# Side-chain changes in a nanobody against a Paenibacillus DUF2071 protein

Target, a DUF2071 domain-containing protein from Paenibacillus: MKLSELNPHRPWPLPASPWIMSQVWRHVTFLHWAIEPSILAPFIPEDLILDTYQGKAWISYSCLNVYHAKLRFVPPVPGMLSFNQINIRTYVRSAEGKPGVYFLKIGATNRFVTFGCSTFMHLPFVHNNYQLTTAAPAAHQKFGAVHIACAFPEQEVLRCVVTPVSQPYPATAYPLTTWLTERYSMYTDAQHPFPLREQTTPGTSQILICEVTHHPWTLQDADITVESNSLLAPYGFDLSKAPSLVTYTKELKAYIWGFRNISL

Starting nanobody (VHH): QVQLQESGGGLVQPGGSLRLSCAASGFTFSDYSMSWVRQAPGEGREWVSSIKPRRSKQYYADSVKGRFTIARDNVKNTLYLLMDSLKSDDTAVYYCARIPRLFSNRVSWGQGTQVTVSS

Modelled complex:
């Protein structure tokens, strides 16, 4: 099967350049909060437009195990095969209207991944402690729980238990889940010194875009019990209320392209 | 080395006006979104207003829209909040904040300035 056939829902063609990395995402838990756009907009670079659904912005945690991370044309590297990752993201569009995600913070348990991605790929990676544990279903449950315990160096924590409760369904079955998950572009601000943002025009942010492709998401609705969630407290967000939507995906393989400047 | 120093608070009667200032140093002021955040006694911090760096697009909480005006002077590296039609529930400590572009960086806060609205 060609990569172009993986996702007929993808609204634009694959990049002409070759992909550079593949990953299998396992035990993917999305926690979504609707939020007033004016609270979040100041965090969004001027060259990007905060995207909204029915008048609300959204902030999400995506908590997952990255399995079998592989650079194209490079032998597998021990220690890059599997690690846990949490993404804190919001939803944006380019000036041309191309939808994507904007990563506010990314935590990963692999020290080499965090160094490489923050230095060479301009992603906001931070090394963290993240335990992800799956359990067999309890007697009254159809699906096993996922236990998430994540801690960043600044004592920002997420501890929760997520239990899938529905049969799997395609994200495209509902407008909101489509809007939240069927996104194929990742945006970041190139504030890192490598390879050569040295050329920076005074007073201009440089926004990079990375394309991704995968099969359409298959989601399950999930229940959540939150013991603690302080990940965004230092930034003035109060997400102590339960998420507006929680979903789970057992597994998804993704192909990832290199970053390019959206202005050029 | 980021420093944010607020001034201009004080005691004012309901319906009065105040102008808050925040002097910024230790960073390229014109590159950052800036915010005003307030904290009333016994309450959590409440976002008031924000302003983008280049286009100076302005954002306001519903509780202050139409009464408060945020502004910036990128030559003087100063953030302003012009508060009109003040009400007793505007009484709070007002903080100036520099918004990071990435959450790997922290919000930088000033010391705050007290605004008291009472008859």
């Amino acid at each position: 099967m060609k990569l172009s056939e993986l996702n007929p829902h993808r609204p634009w063609p694959l990049p002409a350049s070759p992909w550079i990395m593949s990953q299998v995402w396992r035990h993917v838990t999305f926690l979504h909060w609707a939020i007033e756009p004016s609270i979040l907009a100041p965090f969004i670079p001027e060259d990007l437009i905060l995207d909204t659904y029915q008048g609300k912005a959204w902030i999400s945690y995506s908590c997952l195990n990255v399995y079998h991370a592989k650079l194209r044309f490079v032998p597998p590297v021990p220690g890059m095969l599997s690690f846990n990752q949490i993404n804190i993201r919001t939803y944006v569009r380019s000036a041309e209207g191309k939808p994507g995600v904007y990563f506010l913070k990314i935590g990963a348990t692999n020290r080499f991944v965090t160094f490489g991605c923050s230095t060479f790929m301009h992603l906001p990676f931070v090394h963290n402690n993240y335990q992800l544990t799956t359990a067999a279903p309890a007697a009254h449950q159809k699906f096993g729980a996922v236990h998430i315990a994540c801690a960043f160096p600044e004592q920002e924590v997420l501890r929760c238990v997520v239990t899938p409760v529905s049969q799997p369904y395609p994200a495209t079955a509902y407008p909101l889940t489509t809007w939240l998950t069927e996104r194929y572009s990742m945006y970041t601000d190139a504030q890192h010194p490598f390879p050569l943002r040295e050329q920076t025009t005074p007073g201009t942010s440089q926004i990079l875009i990375c394309e991704v492709t995968h099969h359409p998401w298959t989601l399950q609705d999930a229940d959540i019990t939150v013991e603690s969630n302080s990940l965004l407290a230092p930034y003035g967000f109060d997400l102590s209320k339960a998420p507006s939507l929680v979903t789970y995906t057992k597994e998804l393989k993704a192909y990832i392209w290199g970053f390019r400047n959206i202005s050029l | 080395q980021v420093q944010l120093q607020e001034s201009g608070g004080g005691l004012v009667q309901p319906g009065g006006s105040l102008r808050l200032s925040c002097a910024a140093s230790g960073f390229t002021f014109s590159d950052y979104s800036m915010s005003w955040v307030r904290q009333a006694p016994g309450e959590g911090r409440e976002w008031v207003s924000s302003i983008k760096p280049r286009r100076s697009k302005q954002y306001y909480a519903d509780s202050v829209k139409g009464r408060f005006t945020i502004a910036r002077d990128n030559v003087k590296n100063t953030l302003y909040l012009l508060m009109d039609s003040l009400k007793s529930d505007d009484t709070a400590v007002y903080y100036c904040a520099r918004i990071p572009r990435l959450f790997s960086n922290r919000v930088s806060w000033g010391q705050g300035t007290q605004v008291t609205v009472s008859s």

The site centres on a target helix running from Ser38 to Phe43 and the loop that follows it, through Glu46. In the starting model, the nanobody covers this stretch with its binding loops and framework residue Trp47, while CDR3 also reaches toward target Leu104 and Tyr235. Residues are numbered sequentially along each chain, without an antibody numbering scheme.

All structures and effects on binding here are computed predictions, not measurements. Each round changes the parent sequence, meaning the best design so far, and is compared with it.

## Round 1: Ser33Lys + Pro53Gln

Binder Ser33, in CDR1, rests against target Pro42 and hydrogen-bonds to its backbone. Binder Pro53, in CDR2, touches target Glu46. Replacing them with lysine and glutamine is predicted to diminish binding, so the parent sequence stays.

The variant cannot be placed reliably on the target. Lysine may be too long for the space beside the helix, or losing proline may loosen CDR2, but the paired changes cannot be told apart.

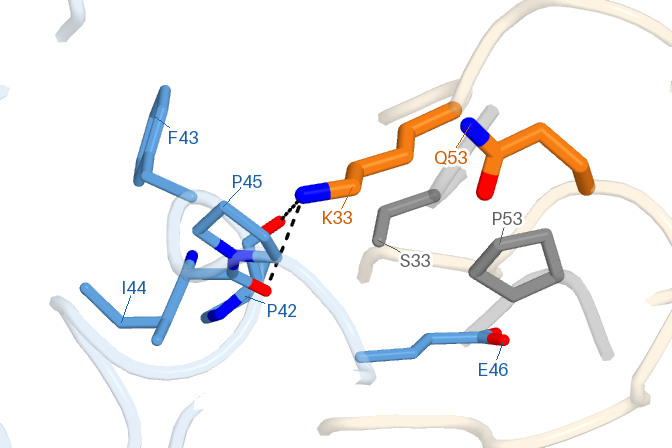
Ser33Lys + Pro53Gln beside target Pro42 to Glu46, with old side chains in gray, new ones in orange and target residues in blue. Here and below, any dashes link polar atoms that lie close in one sampled model; the discussion ignores those that don't recur across predictions.

## Round 2: Tyr32Phe + Arg55Ser

Binder Tyr32, in CDR1, has no consistent contact with the target, and Arg55, in CDR2, hydrogen-bonds to target Glu46 through its backbone. With phenylalanine and serine in their places, predicted affinity is higher. Both changes enter the parent sequence.

Phe32 now touches target Glu198, while Ser55 keeps the backbone bond to Glu46 and adds a side-chain hydrogen bond. A short hydroxyl side chain may meet that carboxylate more readily than a long, flexible arginine does, although either change could account for the gain.

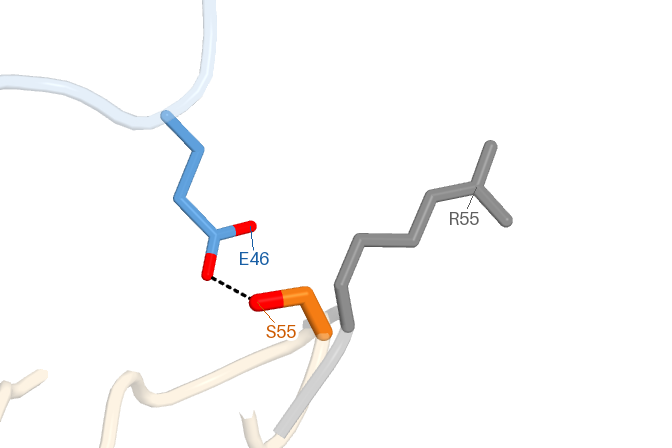
Arg55Ser beside target Glu46.

## Round 3: Pro53Glu + Phe103Ile

Binder Pro53 lies against target Glu46, and binder Phe103, in CDR3, contacts target Leu104, Lys105 and Tyr235. Swapping in glutamate and isoleucine is predicted to diminish binding sharply, and the pair is dropped.

No dependable binding geometry emerges. Glutamate would bring a negative charge close to Glu46, and isoleucine lacks the reach and flat face of an aromatic ring. Either could be responsible.

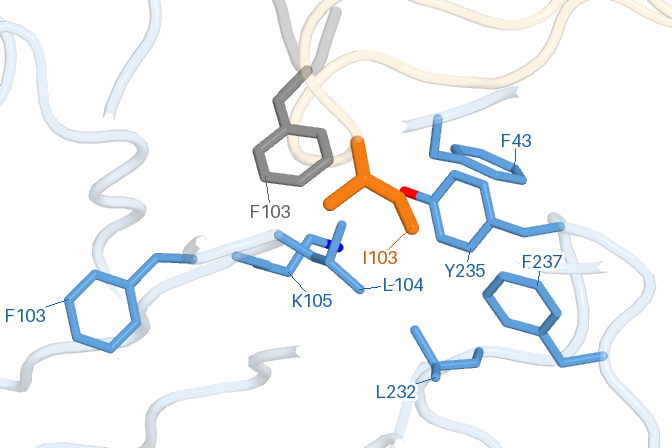
Binder Phe103Ile among target Phe43, Leu104, Lys105, Leu232, Tyr235 and Phe237.

## Round 4: Arg54Lys + Phe103Val

Binder Arg54, in CDR2, touches target Gly203 and uses its backbone to hydrogen-bond to target Glu46. It becomes lysine, while binder Phe103, still against target Leu104, Lys105 and Tyr235, becomes valine. Predicted affinity is far lower, and neither change is kept.

The modelled complex is too uncertain to give contacts. Lysine preserves the positive charge and could make the same backbone bond, so suspicion falls more on the hydrophobic surface lost with valine. This round does not isolate it.

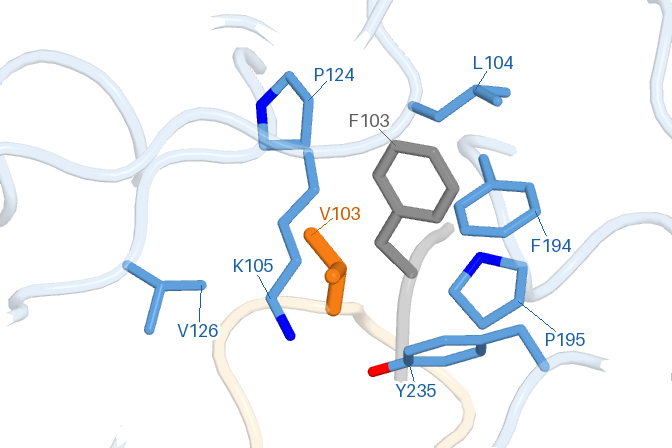
Binder Phe103Val with target Leu104, Lys105, Pro124 and Tyr235.

## Round 5: Ile99Trp

In CDR3, binder Ile99 sits against Pro42 and Phe43 at the end of the target helix. Tryptophan here is predicted to diminish binding greatly, so isoleucine stays.

The nanobody no longer has a well-defined position on the target. Both side chains are hydrophobic, which points to size and shape: the indole probably needs more room than the helix leaves.

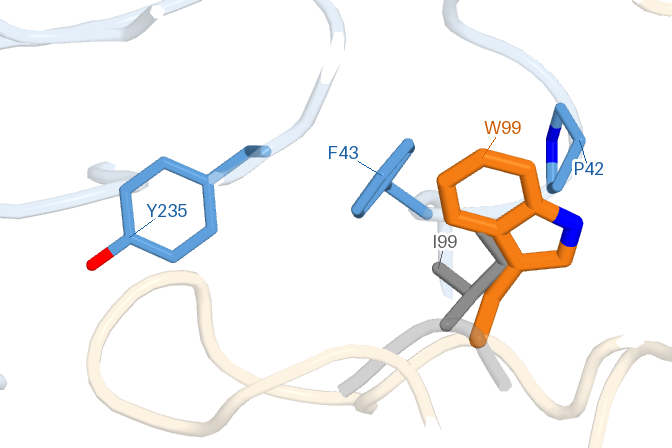
Ile99Trp next to target Pro42, Phe43 and Tyr235.

## Round 6: Phe32Ser

Binder Phe32, carried since round 2, touches target Glu198. With serine there, predicted affinity is much lower, and the parent sequence keeps phenylalanine.

No trustworthy interface is modelled. Losing the Glu198 contact seems an incomplete explanation, because the starting tyrosine supports a defined complex without it. More likely, an aromatic ring at this position helps hold the nanobody's own loops in shape.

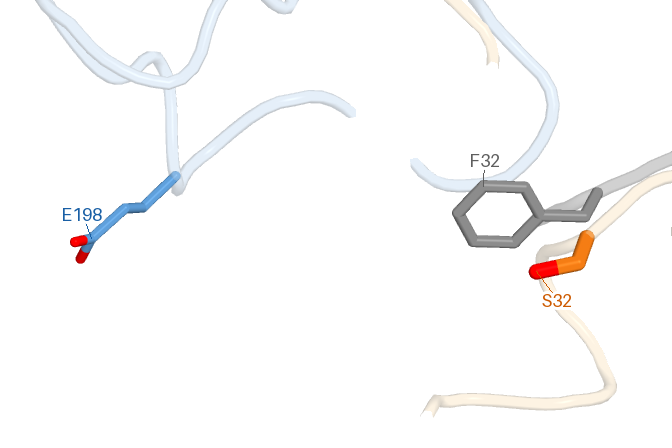
Phe32Ser near target Glu198.

## Round 7: Ser104Asp

Binder Ser104, in CDR3, makes no lasting contact with the target. Aspartate in its place is predicted to diminish binding severely and is not carried forward.

The variant's placement is uncertain, and the contacts do not explain the loss. A carboxylate may be costly to accommodate so close to the interface, or it may alter the loop that presents binder Phe103. A residue without target contacts is not necessarily free to change.

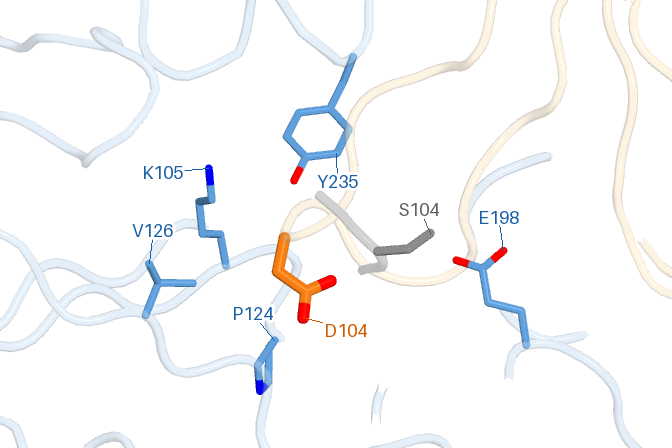
Binder Ser104Asp, laid onto the earlier design's pose, with target Lys105, Pro124, Val126, Glu198 and Tyr235.

## Round 8: Asn105Gly

The backbone of binder Asn105, also in CDR3, hydrogen-bonds to target Tyr235. Removing the side chain leaves predicted affinity far lower, so asparagine is retained.

The prediction does not settle on a bound arrangement. Glycine could in principle make the same backbone bond, which suggests an indirect effect, perhaps too much flexibility in this part of the loop.

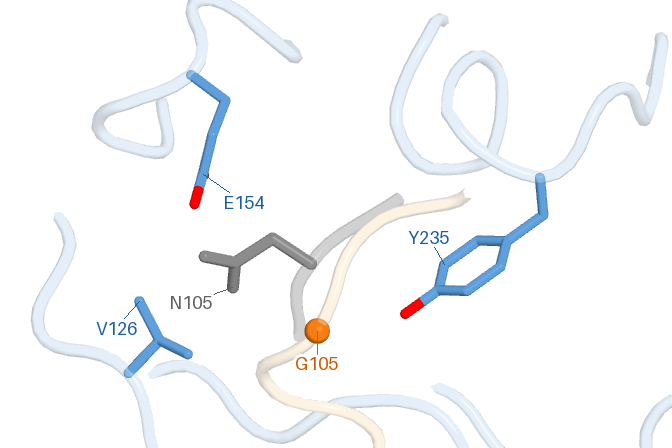
Binder Asn105Gly with target Val126, Glu154 and Tyr235.

## Round 9: Lys52Arg

Binder Lys52, in CDR2, hydrogen-bonds to the backbone of target Ala41 and Ile44 and lies alongside target Glu46. Arginine is predicted to diminish binding by a wide margin, and the parent sequence is unchanged.

No new contacts can be assigned with confidence. Since the charge is conserved, geometry is the likely cause. Lysine's compact ammonium group can sit among the carbonyls exposed at the end of a helix, where a broad, flat guanidinium may not fit.

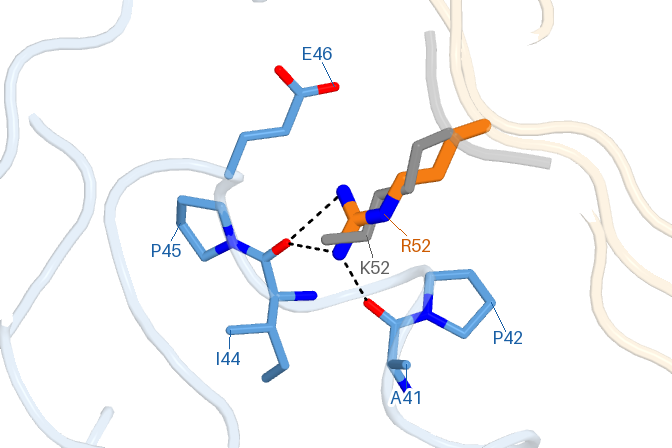
Lys52Arg beside target Ala41, Pro42, Ile44, Pro45 and Glu46.

## Round 10: Tyr59Val + Asn105Trp

Binder Tyr59, in CDR2, covers Ser38 and Ala41 on the target helix, while binder Asn105 makes its backbone bond to target Tyr235. For the variant with valine and tryptophan, predicted affinity is much lower. Both changes are set aside.

The binding mode is unresolved. Valine may be too short to cover the helix, and tryptophan may crowd or reshape CDR3, but their separate effects are unknown.

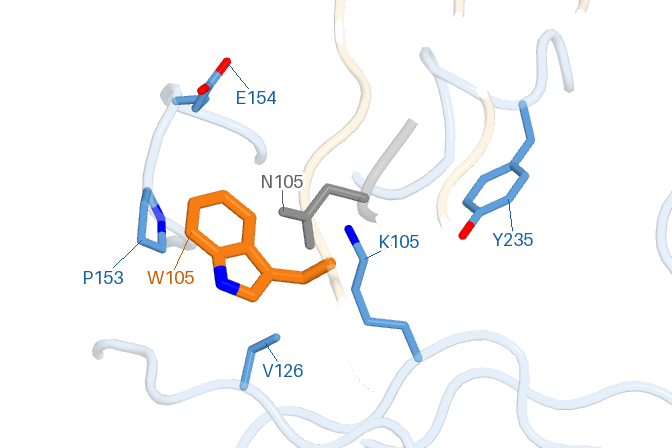
Binder Asn105Trp with target Lys105, Val126, Pro153, Glu154 and Tyr235.

## Round 11: Val107Ile

Binder Val107, late in CDR3, leans on target Tyr235. Lengthening it to isoleucine is predicted to boost binding, and the variant becomes the parent sequence.

Ile107 touches the same tyrosine. Elsewhere, binder Leu102 gains contact with target Leu104, and binder Lys52 loses its contact with target Glu46. The extra carbon probably fills the space beside the tyrosine ring better while preserving valine's branched shape.

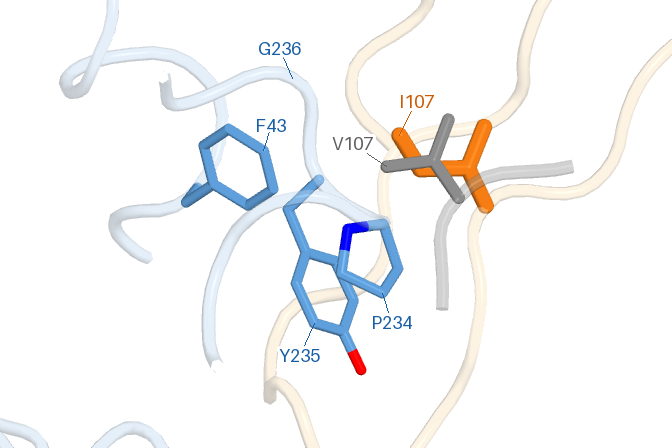
Val107Ile beside target Phe43, Pro234, Tyr235 and Gly236.

## Round 12: Leu102Gly

Binder Leu102, in CDR3, now contacts target Leu104, Pro124, Asp189 and Gln191. Cutting it back to glycine is predicted to boost binding greatly, and the change is carried forward.

Gly102 forms a backbone-to-backbone hydrogen bond with target Phe43, and its backbone also bonds to target Tyr102. Binder Ile107 gains contact with Phe43, while binder Pro100 loses target Tyr235 and binder Arg101 gives up its own bond to Tyr102. Glycine's small size and backbone freedom probably let the loop settle closer, trading side-chain packing for better main-chain hydrogen bonding.

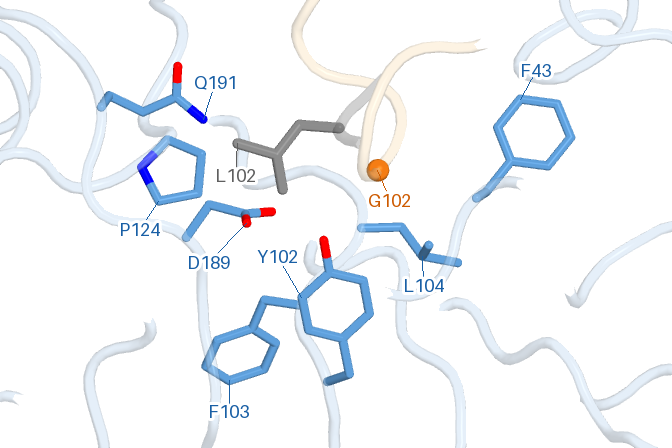
Binder Leu102Gly among target Phe43, Tyr102, Leu104, Pro124, Asp189 and Gln191.

## Round 13: Phe103Ile

In this parent sequence, binder Phe103 occupies a largely hydrophobic pocket formed by target Phe43, Ile88, Leu104, Lys105, Leu232, Tyr235 and Phe237. Its backbone hydrogen-bonds to Leu104 and Tyr235. With isoleucine as the only change, predicted affinity is far lower, so phenylalanine stays.

The nanobody shifts, and Ile103 lies outside the pocket against target His122 and His192. Binder Gly102 loses its bond to target Phe43, and binder Arg101 leaves target Pro45. New contacts, including a salt bridge from binder Arg54 to target Asp47, do not compensate. Isoleucine apparently cannot anchor the loop as the ring does, which may also bear on round 3.

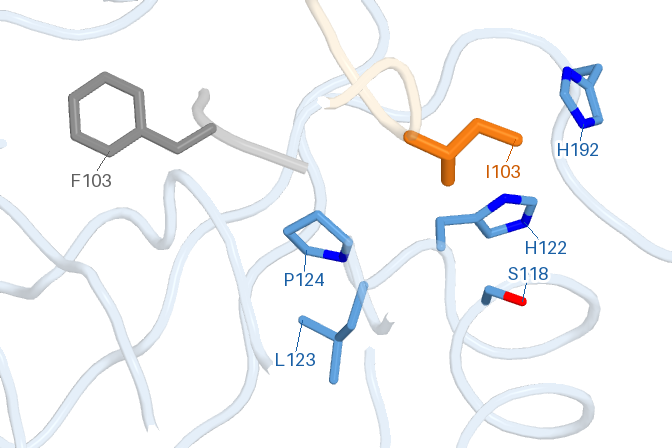
Binder Phe103Ile, with the old binder laid onto the new pose, near target His122, Pro124 and His192.

## Round 14: Phe103Trp

Binder Phe103, in the same pocket around target Leu104 and Tyr235, now becomes a larger aromatic residue. Tryptophan is predicted to diminish binding steeply and is not adopted.

The nanobody moves again, placing Trp103 against target Gln191, His192 and Pro193. Binder Gly102 loses its hydrogen bond to target Phe43, and binder Ile107 no longer touches that residue. Aromatic character alone seems insufficient: the pocket appears to fit a phenyl ring, with indole too bulky and the branched side chains too short or poorly shaped.

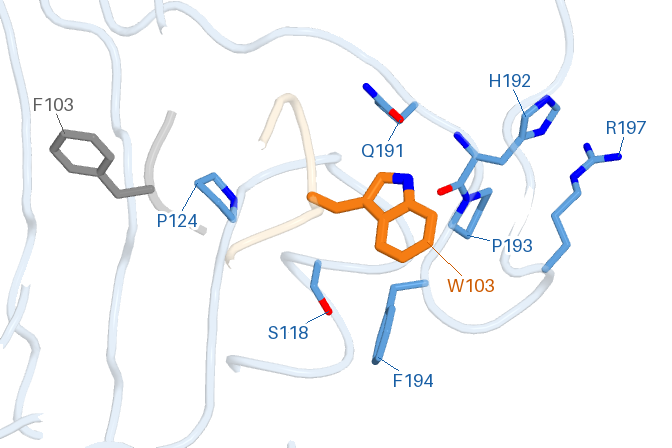
Binder Phe103Trp, with the old binder laid onto the new pose, near target Gln191, His192 and Pro193.

## Round 15: Ser50Tyr + Arg101His

Binder Ser50, in CDR2, touches target Pro42. Binder Arg101, in CDR3, lies against target Pro45 and forms a salt bridge with target Asp189. Tyrosine and histidine together give a much lower predicted affinity, and the parent sequence stands.

The model offers no reliable docking for this variant. Tyrosine may collide with the helix, while histidine, shorter and mostly neutral, is unlikely to keep the salt bridge. Either or both may contribute.

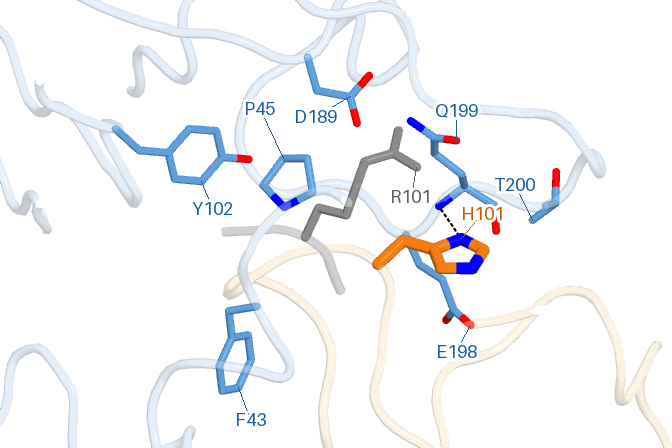
Arg101His with target Phe43, Pro45, Tyr102 and Asp189.

## Tyr32Phe + Arg55Ser + Leu102Gly + Val107Ile

The best design of the series is the parent sequence from round 12, which carries these four changes. Its predicted affinity is far higher than that of the starting nanobody, and its interface is modelled with confidence.

Final sequence: QVQLQESGGGLVQPGGSLRLSCAASGFTFSDFSMSWVRQAPGEGREWVSSIKPRSSKQYYADSVKGRFTIARDNVKNTLYLLMDSLKSDDTAVYYCARIPRGFSNRISWGQGTQVTVSS

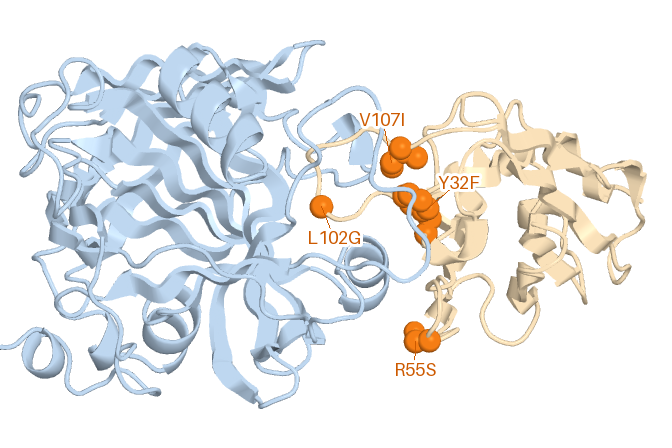
The whole final complex, with the target in pale blue, the binder in pale orange and the side chains that differ from the start as orange spheres.

## What this target wants from a binder

The predictions favor a CDR3 that seats Phe103 in the hydrophobic pocket around target Phe43, Leu104 and Tyr235. Beside it, they favor glycine at binder position 102, whose backbone bonds directly to the target. Isoleucine suits binder positions 99 and 107, against the end of the helix and target Tyr235. Binder Arg101 and Arg106 form salt bridges with target Asp189 and Glu154, though neither is tested alone.

Along the target helix, the favored design keeps small serines at binder positions 33 and 50, aromatic cover from Trp47 and Tyr59, and Lys52 to reach the exposed backbone. Binder Pro53 and Ser55 meet target Glu46. Apart from Lys52, support for these residues comes from modelled contacts and paired changes. Binder position 32 appears to need an aromatic ring, probably for loop support, since it has no steady target contact in the final model.

The predictions disfavor tryptophan at binder position 99, isoleucine or tryptophan at 103, and even the conservative arginine at 52. They also favor leaving binder Ser104 and Asn105 in place, since aspartate at the former and glycine at the latter each lower predicted affinity sharply.